# Reading the interface between a minibinder and a response regulator

A phenylalanine sits on a helix of our target, a response regulator from an unclassified Roseateles, with aliphatic side chains following on the next turns. What does such a surface ask of a 93-residue minibinder? Every structure and binding effect discussed here is computed, and none is measured.

The target, possibly one domain of a larger protein: MRKQLLLIESRTDIRSFLRARLEAEDVDILECADAATGEILARSCRPDAVVLDRFMPGPIDGMELCRRIKADPSLWRTRILMLGADQFEDIVIDLAEGADEYLPQSCAPEHVQQQLSAWLEDVPETILDISL

The starting binder: SPRRNRRVILRILRYFKRRGLFSIVRDFAEDYAKNNPDVLEAVNDLSEDESKRLVKAFKKRMGKNRKLDIKDEDLRDFLQVFLRALKAYYEKR

Co-folded model of the target and the binder:
């Protein structure tokens, strides 16, 4: 069963680079350039992982979208990698809102690829149990 | 549950920020990581004993001011967010 990745990144060059590197993986990739489209795709496709730019332009930024995704019970499986600024307080806020990992926007794209590869190989046994 | 846990952590974060104590929590987390060098690597999988030590150390730092009506498990989860943030913050450096 192929894993699904949603890439929500407004910077075209970064988005294209990440897509190209991730297409060599055994994964289905969805991408968009804005948070509103990203929210629709997340709810309709229920991806295994989301790469999310914290500082997207428009009325919904990445932190707000992260909060919405993590508040949605149908998206319990979805892991979020935030790409964000270098400010410690922003990292604390994003992780408190439920981001699963955080990498600075200045990091090399292969760090993003490495994190996603680790997640896409990981199949947590407890995720499928909803009998709580 | 994971959703209840996030709400609780955000409430605790708001409590410390409103009182101007964010930097004190950050300073504690930095000191703790310095004195316990493996904690950042293990931060997502802290054992029960490691968690109890973390909470106990934080309460000692805060002193007699134990008016924090916060369950130890919630405080542990809150402090874990700061340790995770430190890991992310320093890995880029």
């Amino acid at each position: 069963m192929r894993k699904q990745l949603l890439l929500i990144e407004s910077r075209t060059d970064i988005r294209s680079f990440l897509r190209a590197r991730l297409e060599a993986e055994d994964v289905d990739i969805l991408e968009c350039a804005d948070a509103a489209t990203g929210e629709i795709l997340a709810r309709s496709c229920r991806p295994d992982a989301v790469v999310l730019d914290r500082f997207m332009p428009g009325p919904i930024d990445g932190m707000e979208l992260c909060r919405r995704i993590k508040a949605d019970p149908s998206l319990w499986r979805t892991r979020i990698l935030m790409l964000g600024a270098d400010q410690f307080e922003d990292i604390v806020i994003d992780l408190a809102e439920g981001a699963d990992e955080y990498l600075p926007q200045s990091c090399a794209p292969e760090h993003v690829q490495q994190q996603l590869s680790a997640w896409l190989e990981d199949v947590p046994e407890t995720i499928l149990d909803i009998s709580l | 549950s994971p959703r209840r846990n996030r709400r609780v952590i955000l409430r605790i974060l708001r409590y410390f920020k409103r009182r101007g104590l964010f930097s004190i929590v950050r300073d504690f987390a930095e000191d703790y990581a310095k004195n316990n060098p493996d904690v950042l690597e293990a931060v997502n999988d802290l054992s029960e004993d490691e968690s109890k030590r973390l909470v106990k150390a934080f309460k000692k730092r805060m002193g007699k001011n134990r008016k924090l009506d916060i369950k130890d498990e919630d405080l542990r989860d809150f402090l874990q967010v700061f340790l995770r943030a430190l890991k992310a913050y320093y890995e880029k450096r």

That phenylalanine is target Phe88. The binder meets it and the surrounding surface with helices 1, 2 and 5. Each step mutates the running best, initially the starting binder, and is compared with it.

## Along the target's central helix

Step 1. Does changing binder Leu10 to Val make it bind the target better?

Result: No, predicted binding stays about the same. Leucine touches target Ala96 and Glu97, while the shorter valine reaches only Ala96. The extra reach seems to matter little, and leucine stays.

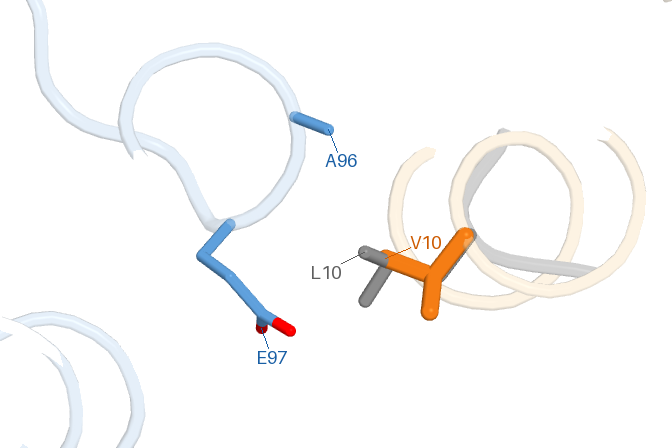
Binder Leu10 to Val beside target Ala96 and Glu97, with the old side chain gray, the new one orange and target residues blue. In every panel, a dashed line is a polar contact in that particular model; the text counts only contacts that most of the models share.

Step 2. In what direction, if any, would binder Phe22 to Tyr with Ala85 to Ile move binding?

Result: Steeply downward, by prediction. Originally, binder Phe22 rests against target Phe88, Glu89 and Val92, and binder Ala85 against target Phe88, Ile91 and Val92. The variant cannot be placed reliably on the target. A branched isoleucine may crowd the interface, or tyrosine's hydroxyl may fit poorly; this pair cannot tell us which.

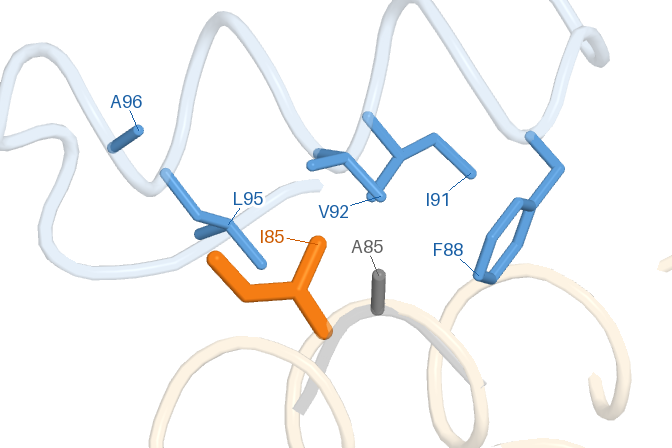
Binder Ala85 to Ile, laid onto the earlier pose, among target Phe88, Ile91 and Val92.

Step 3. True or false: compared with the running best, binder Arg26 to Ser with Arg93 to Lys changes binding very little.

Result: False; predicted binding deteriorates. Serine still touches target Phe88, and binder position 93 has no stable partner before or after. Elsewhere, binder Ile9 leaves target Ala96, and binder Arg84 loses its hydrogen bond to the backbone of target Asp100. A small shift of the binder is possible, but the mutated residues' own contacts do not explain the loss.

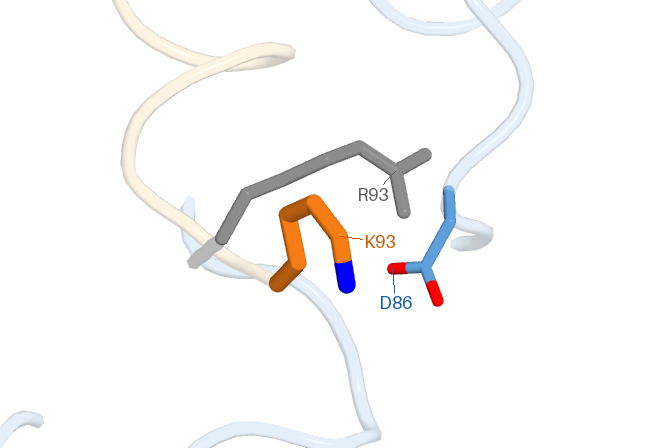
Binder Arg93 to Lys near target Asp86.

Step 4. Does binder Ala85 to Met, on its own, improve binding?

Result: No, it is predicted to bind far worse. Alanine's methyl group nestles among target Phe88, Ile91 and Val92, whereas methionine leaves no dependable model of the complex. Even a flexible hydrophobic chain seems too large here, which suggests that crowding could also account for step 2.

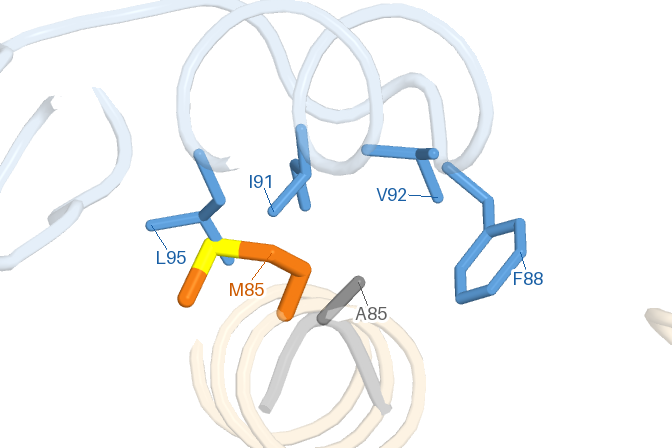
Binder Ala85 to Met, laid onto the earlier pose, among target Phe88, Ile91, Val92 and Leu95.

## The flanks of the hydrophobic patch

Step 5. Which way, if either, would binder Gln80 to Met with Lys92 to Phe move binding?

Result: Upward, in the prediction. Binder Lys92 forms a salt bridge with target Asp86 and touches Pro104. Phenylalanine gives up the bridge and lies against target Leu103, Pro104, Cys107 and His111. Covering this largely nonpolar patch plausibly outweighs an exposed charge pair. Binder position 80 makes no lasting contact either way, though neither mutation is tested alone. Both enter the running best.

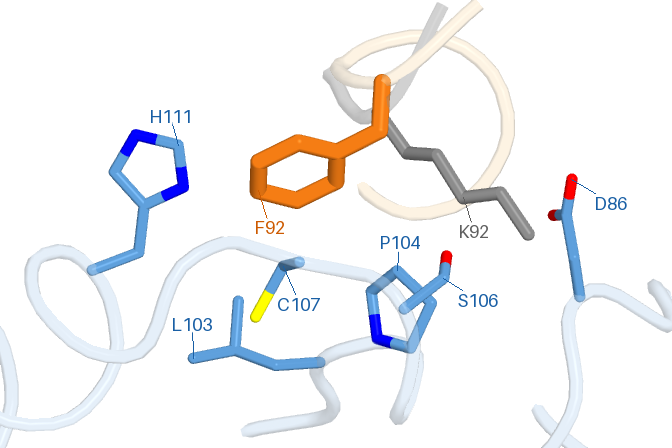
Binder Lys92 to Phe with target Asp86, Leu103, Pro104, Cys107 and His111.

Step 6. True or false: binder Arg4 to Tyr, Phe22 to Met and Glu91 to Lys together change binding very little.

Result: False; computed binding deteriorates sharply. Previously idle positions gain partners: binder Tyr4 hydrogen-bonds to the backbone of target Leu95, and binder Lys91 pairs with target Glu101 and Gln115. But binder Met22 loses the ring's hold on target Phe88, Glu89 and Val92, and binder Val81 parts from target Val92 and Leu95. The likely lesson is that new polar contacts at the edge do not repay lost central packing.

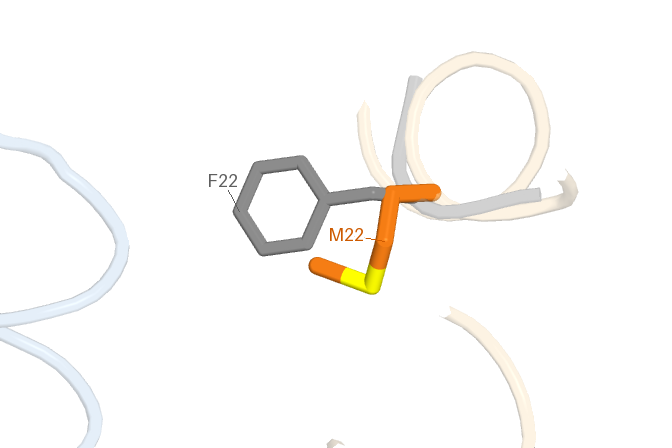
Binder Phe22 to Met, with the old binder laid onto the new pose and no target residue near enough to draw.

Step 7. Do binder Arg6 to Tyr, Tyr89 to Arg and Phe92 to Thr make for better binding?

Result: No, the variant is expected to bind worse. Binder position 6 trades target Lys70 and a salt bridge with Glu97 for contact with Gly98. Binder Arg89 misses target Gln87 and Ile91, which tyrosine reaches, and binder Thr92 keeps only target Pro104. Removing the rings from helix 5 probably uncovers nonpolar surface, but the blame cannot be divided.

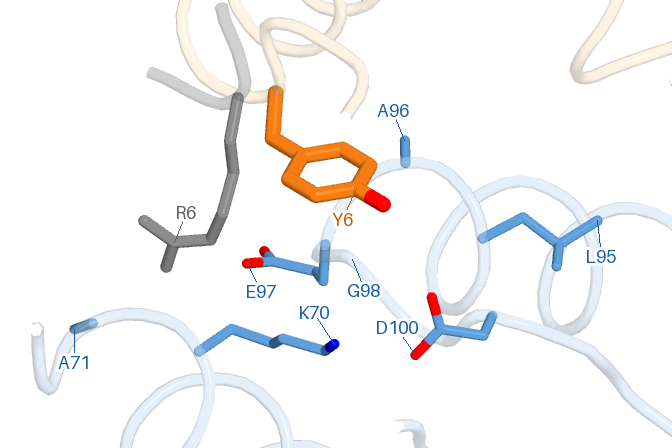
Binder Arg6 to Tyr near target Lys70, Glu97 and Gly98.

Step 8. In what direction, if any, would binder Leu10 to Val, Arg26 to Gln and Ala88 to Ile move binding?

Result: Upward, as modelled, and all three are carried forward. Binder Ala88 only grazes target Ile91 and Tyr102, whereas isoleucine settles against both and against Leu95. Binder Val10 again gives up target Glu97, and binder Gln26 keeps the contact with target Phe88. Filling a hydrophobic gap is the likeliest explanation, although the isoleucine is not tested alone.

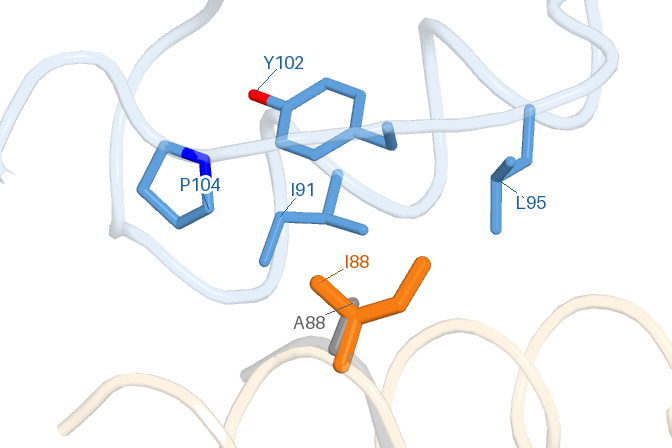
Binder Ala88 to Ile among target Ile91, Leu95, Tyr102 and Pro104.

Step 9. True or false: binder Glu91 to Lys alone changes binding very little.

Result: False; predicted binding improves, and lysine joins the running best. Glutamate has no regular partner, while lysine hydrogen-bonds to target Gln115. Binder Phe92 also exchanges target His111 for Gln115. A positive charge may suit this rather acidic target. Recall that step 6 includes this very mutation: a helpful change can hide in harmful company.

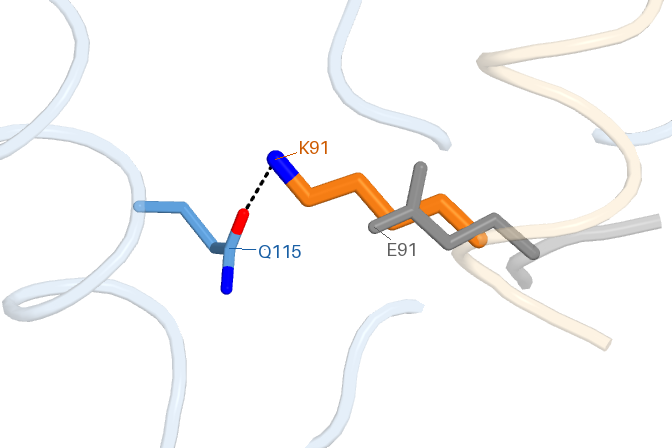
Binder Glu91 to Lys beside target Gln115.

## Binder helix 1 and the neighboring core

Step 10. Does binder Arg6 to Leu strengthen binding?

Result: No, computed binding stays about the same. Arginine hydrogen-bonds to the backbone of target Lys70 and touches Glu97, while leucine leans on target Lys70 and Gly98. The hydrogen bond appears dispensable, but without a gain, arginine remains.

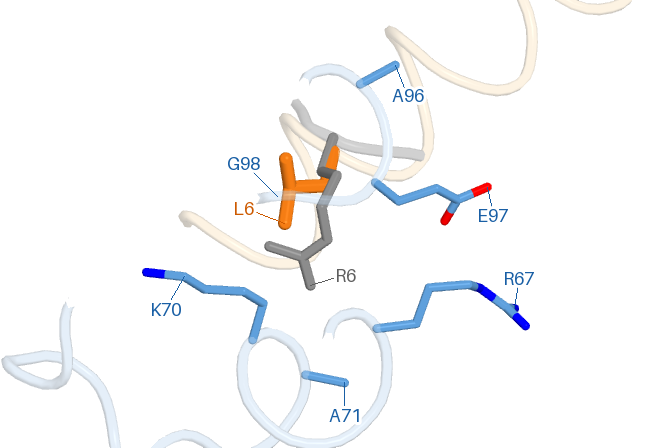
Binder Arg6 to Leu near target Lys70, Glu97 and Gly98.

Step 11. Where, if anywhere, would binder Tyr15 to Leu move binding?

Result: Nowhere; the prediction stays put. Neither side chain engages the target, which probably explains the indifference. Tyrosine is retained.

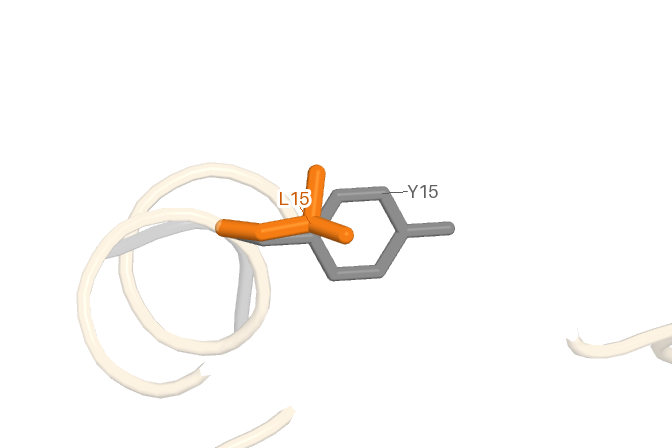
Binder Tyr15 to Leu, with no target residue close enough to show.

Step 12. True or false: binder Leu13 to Met, Gln26 to Met and Ala85 to Trp change binding very little.

Result: False; predicted binding falls steeply. In the running best, binder Leu13 meets target Val92 and Ile93, while binder Gln26 and Ala85 both meet target Phe88. The variant has no trustworthy bound arrangement. Given step 4, the bulky tryptophan is the chief suspect, though the methionines may contribute.

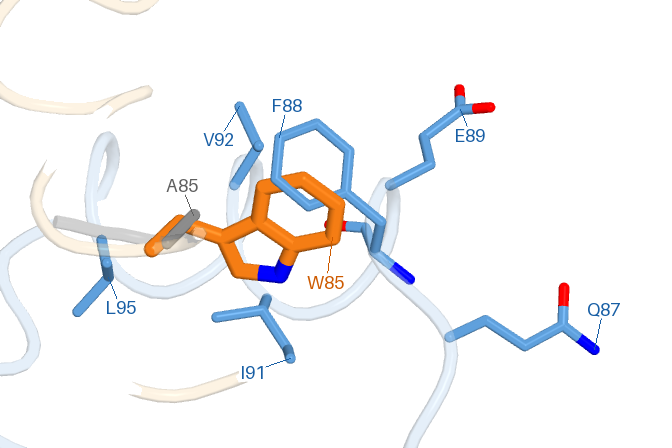
Binder Ala85 to Trp, laid onto the earlier pose, among target Phe88, Ile91 and Val92.

## Around target Phe88 and the binder's outer surface

Step 13. Does returning binder Gln26 to Arg improve binding?

Result: No, modelled binding is about the same, so glutamine stays. Both side chains lie against target Phe88, perhaps through their methylene groups. This suggests that the exchange contributes little in step 8.

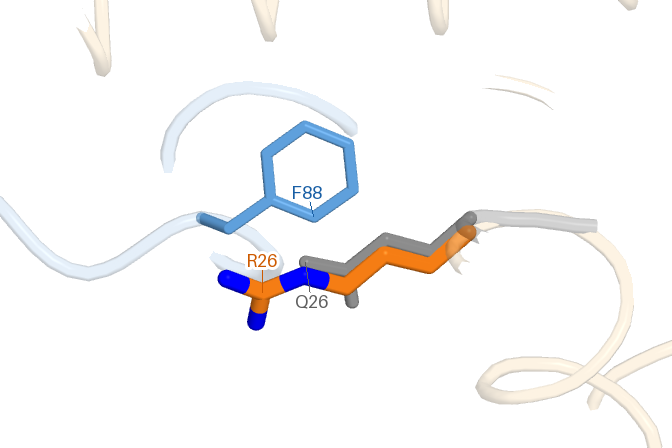
Binder Gln26 to Arg beside target Phe88.

Step 14. In what direction, if any, would binder Arg3 to Leu with Arg14 to Leu move binding?

Result: In neither; predicted binding holds level. Binder position 3 touches target Ala71 with either side chain, and binder position 14 has no consistent partner. The charges seem unimportant to the interface, and the running best is unchanged.

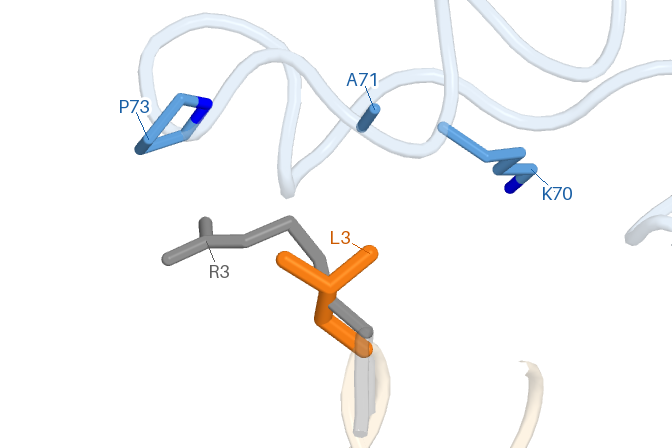
Binder Arg3 to Leu near target Lys70, Ala71 and Pro73.

Step 15. True or false: binder Lys34 to Ala changes binding very little.

Result: True, by prediction. This helix 2 position makes no sustained target contact before or after, so trimming it presumably removes nothing the interface uses. The mutation is not kept.

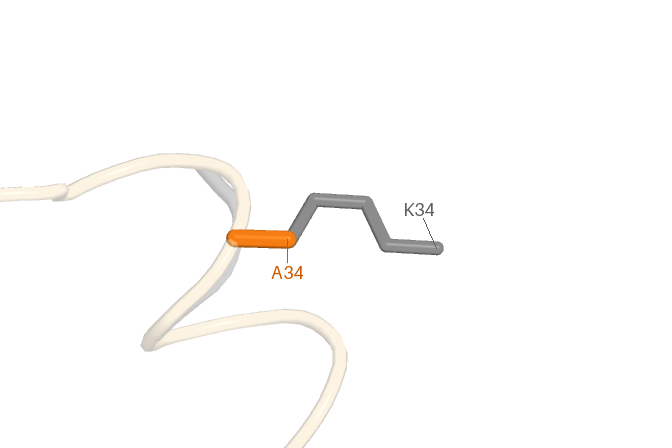
Binder Lys34 to Ala, with no target residue within drawing range.

Step 16. Does binder Phe82 to Leu make it bind better?

Result: No, expected binding stays about the same. Leucine preserves the contacts with target Phe88 and Val92, although binder Val81 slips off target Ala96. Nonpolar bulk seems sufficient here without a ring, but phenylalanine stays.

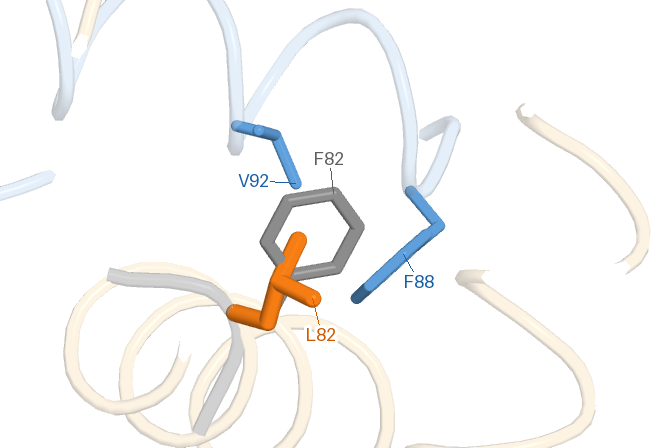
Binder Phe82 to Leu against target Phe88 and Val92.

## The whole interface

The overall best is the design from step 9, predicted to bind far better than the start, with a confidently modelled interface. It carries Leu10 to Val, Arg26 to Gln, Gln80 to Met, Ala88 to Ile, Glu91 to Lys and Lys92 to Phe.

Its sequence: SPRRNRRVIVRILRYFKRRGLFSIVQDFAEDYAKNNPDVLEAVNDLSEDESKRLVKAFKKRMGKNRKLDIKDEDLRDFLMVFLRALKIYYKFR

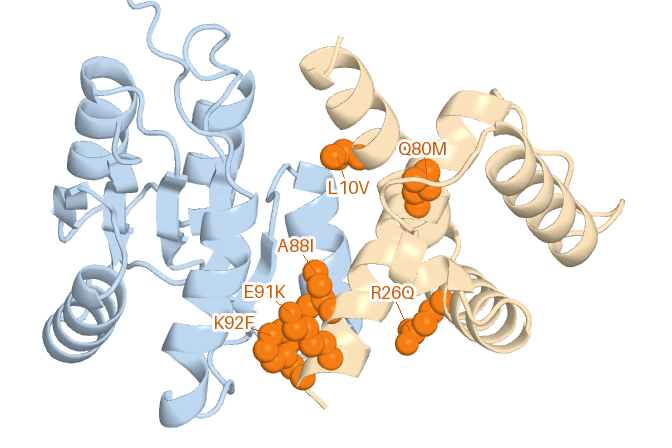
The final complex, with the target pale blue, the binder pale orange and side chains that differ from the start as orange spheres.

So what does this target want? The predictions favor a nonpolar cover over target Phe88, Ile91, Val92 and Leu95, supplied mainly by binder helix 5 and Phe22. Size appears to matter locally: a tiny alanine at binder position 85, a larger aliphatic residue at 88, and either phenylalanine or leucine at 82. Toward the edge, they favor binder Phe92 against target Leu103, Pro104 and Cys107, and binder Lys91 within reach of target Gln115. The support for binder Ile88 and Phe92 comes from combined mutations, whereas the lysine is tested alone.

Binder positions 3, 14, 15 and 34 tolerate the substitutions tried, just as 6 accepts leucine, 10 accepts valine and 26 takes arginine or glutamine. The predictions argue most directly against enlarging binder Ala85. They also counsel caution in replacing binder Phe22, Tyr89 or Phe92, since every combination that does so fares worse.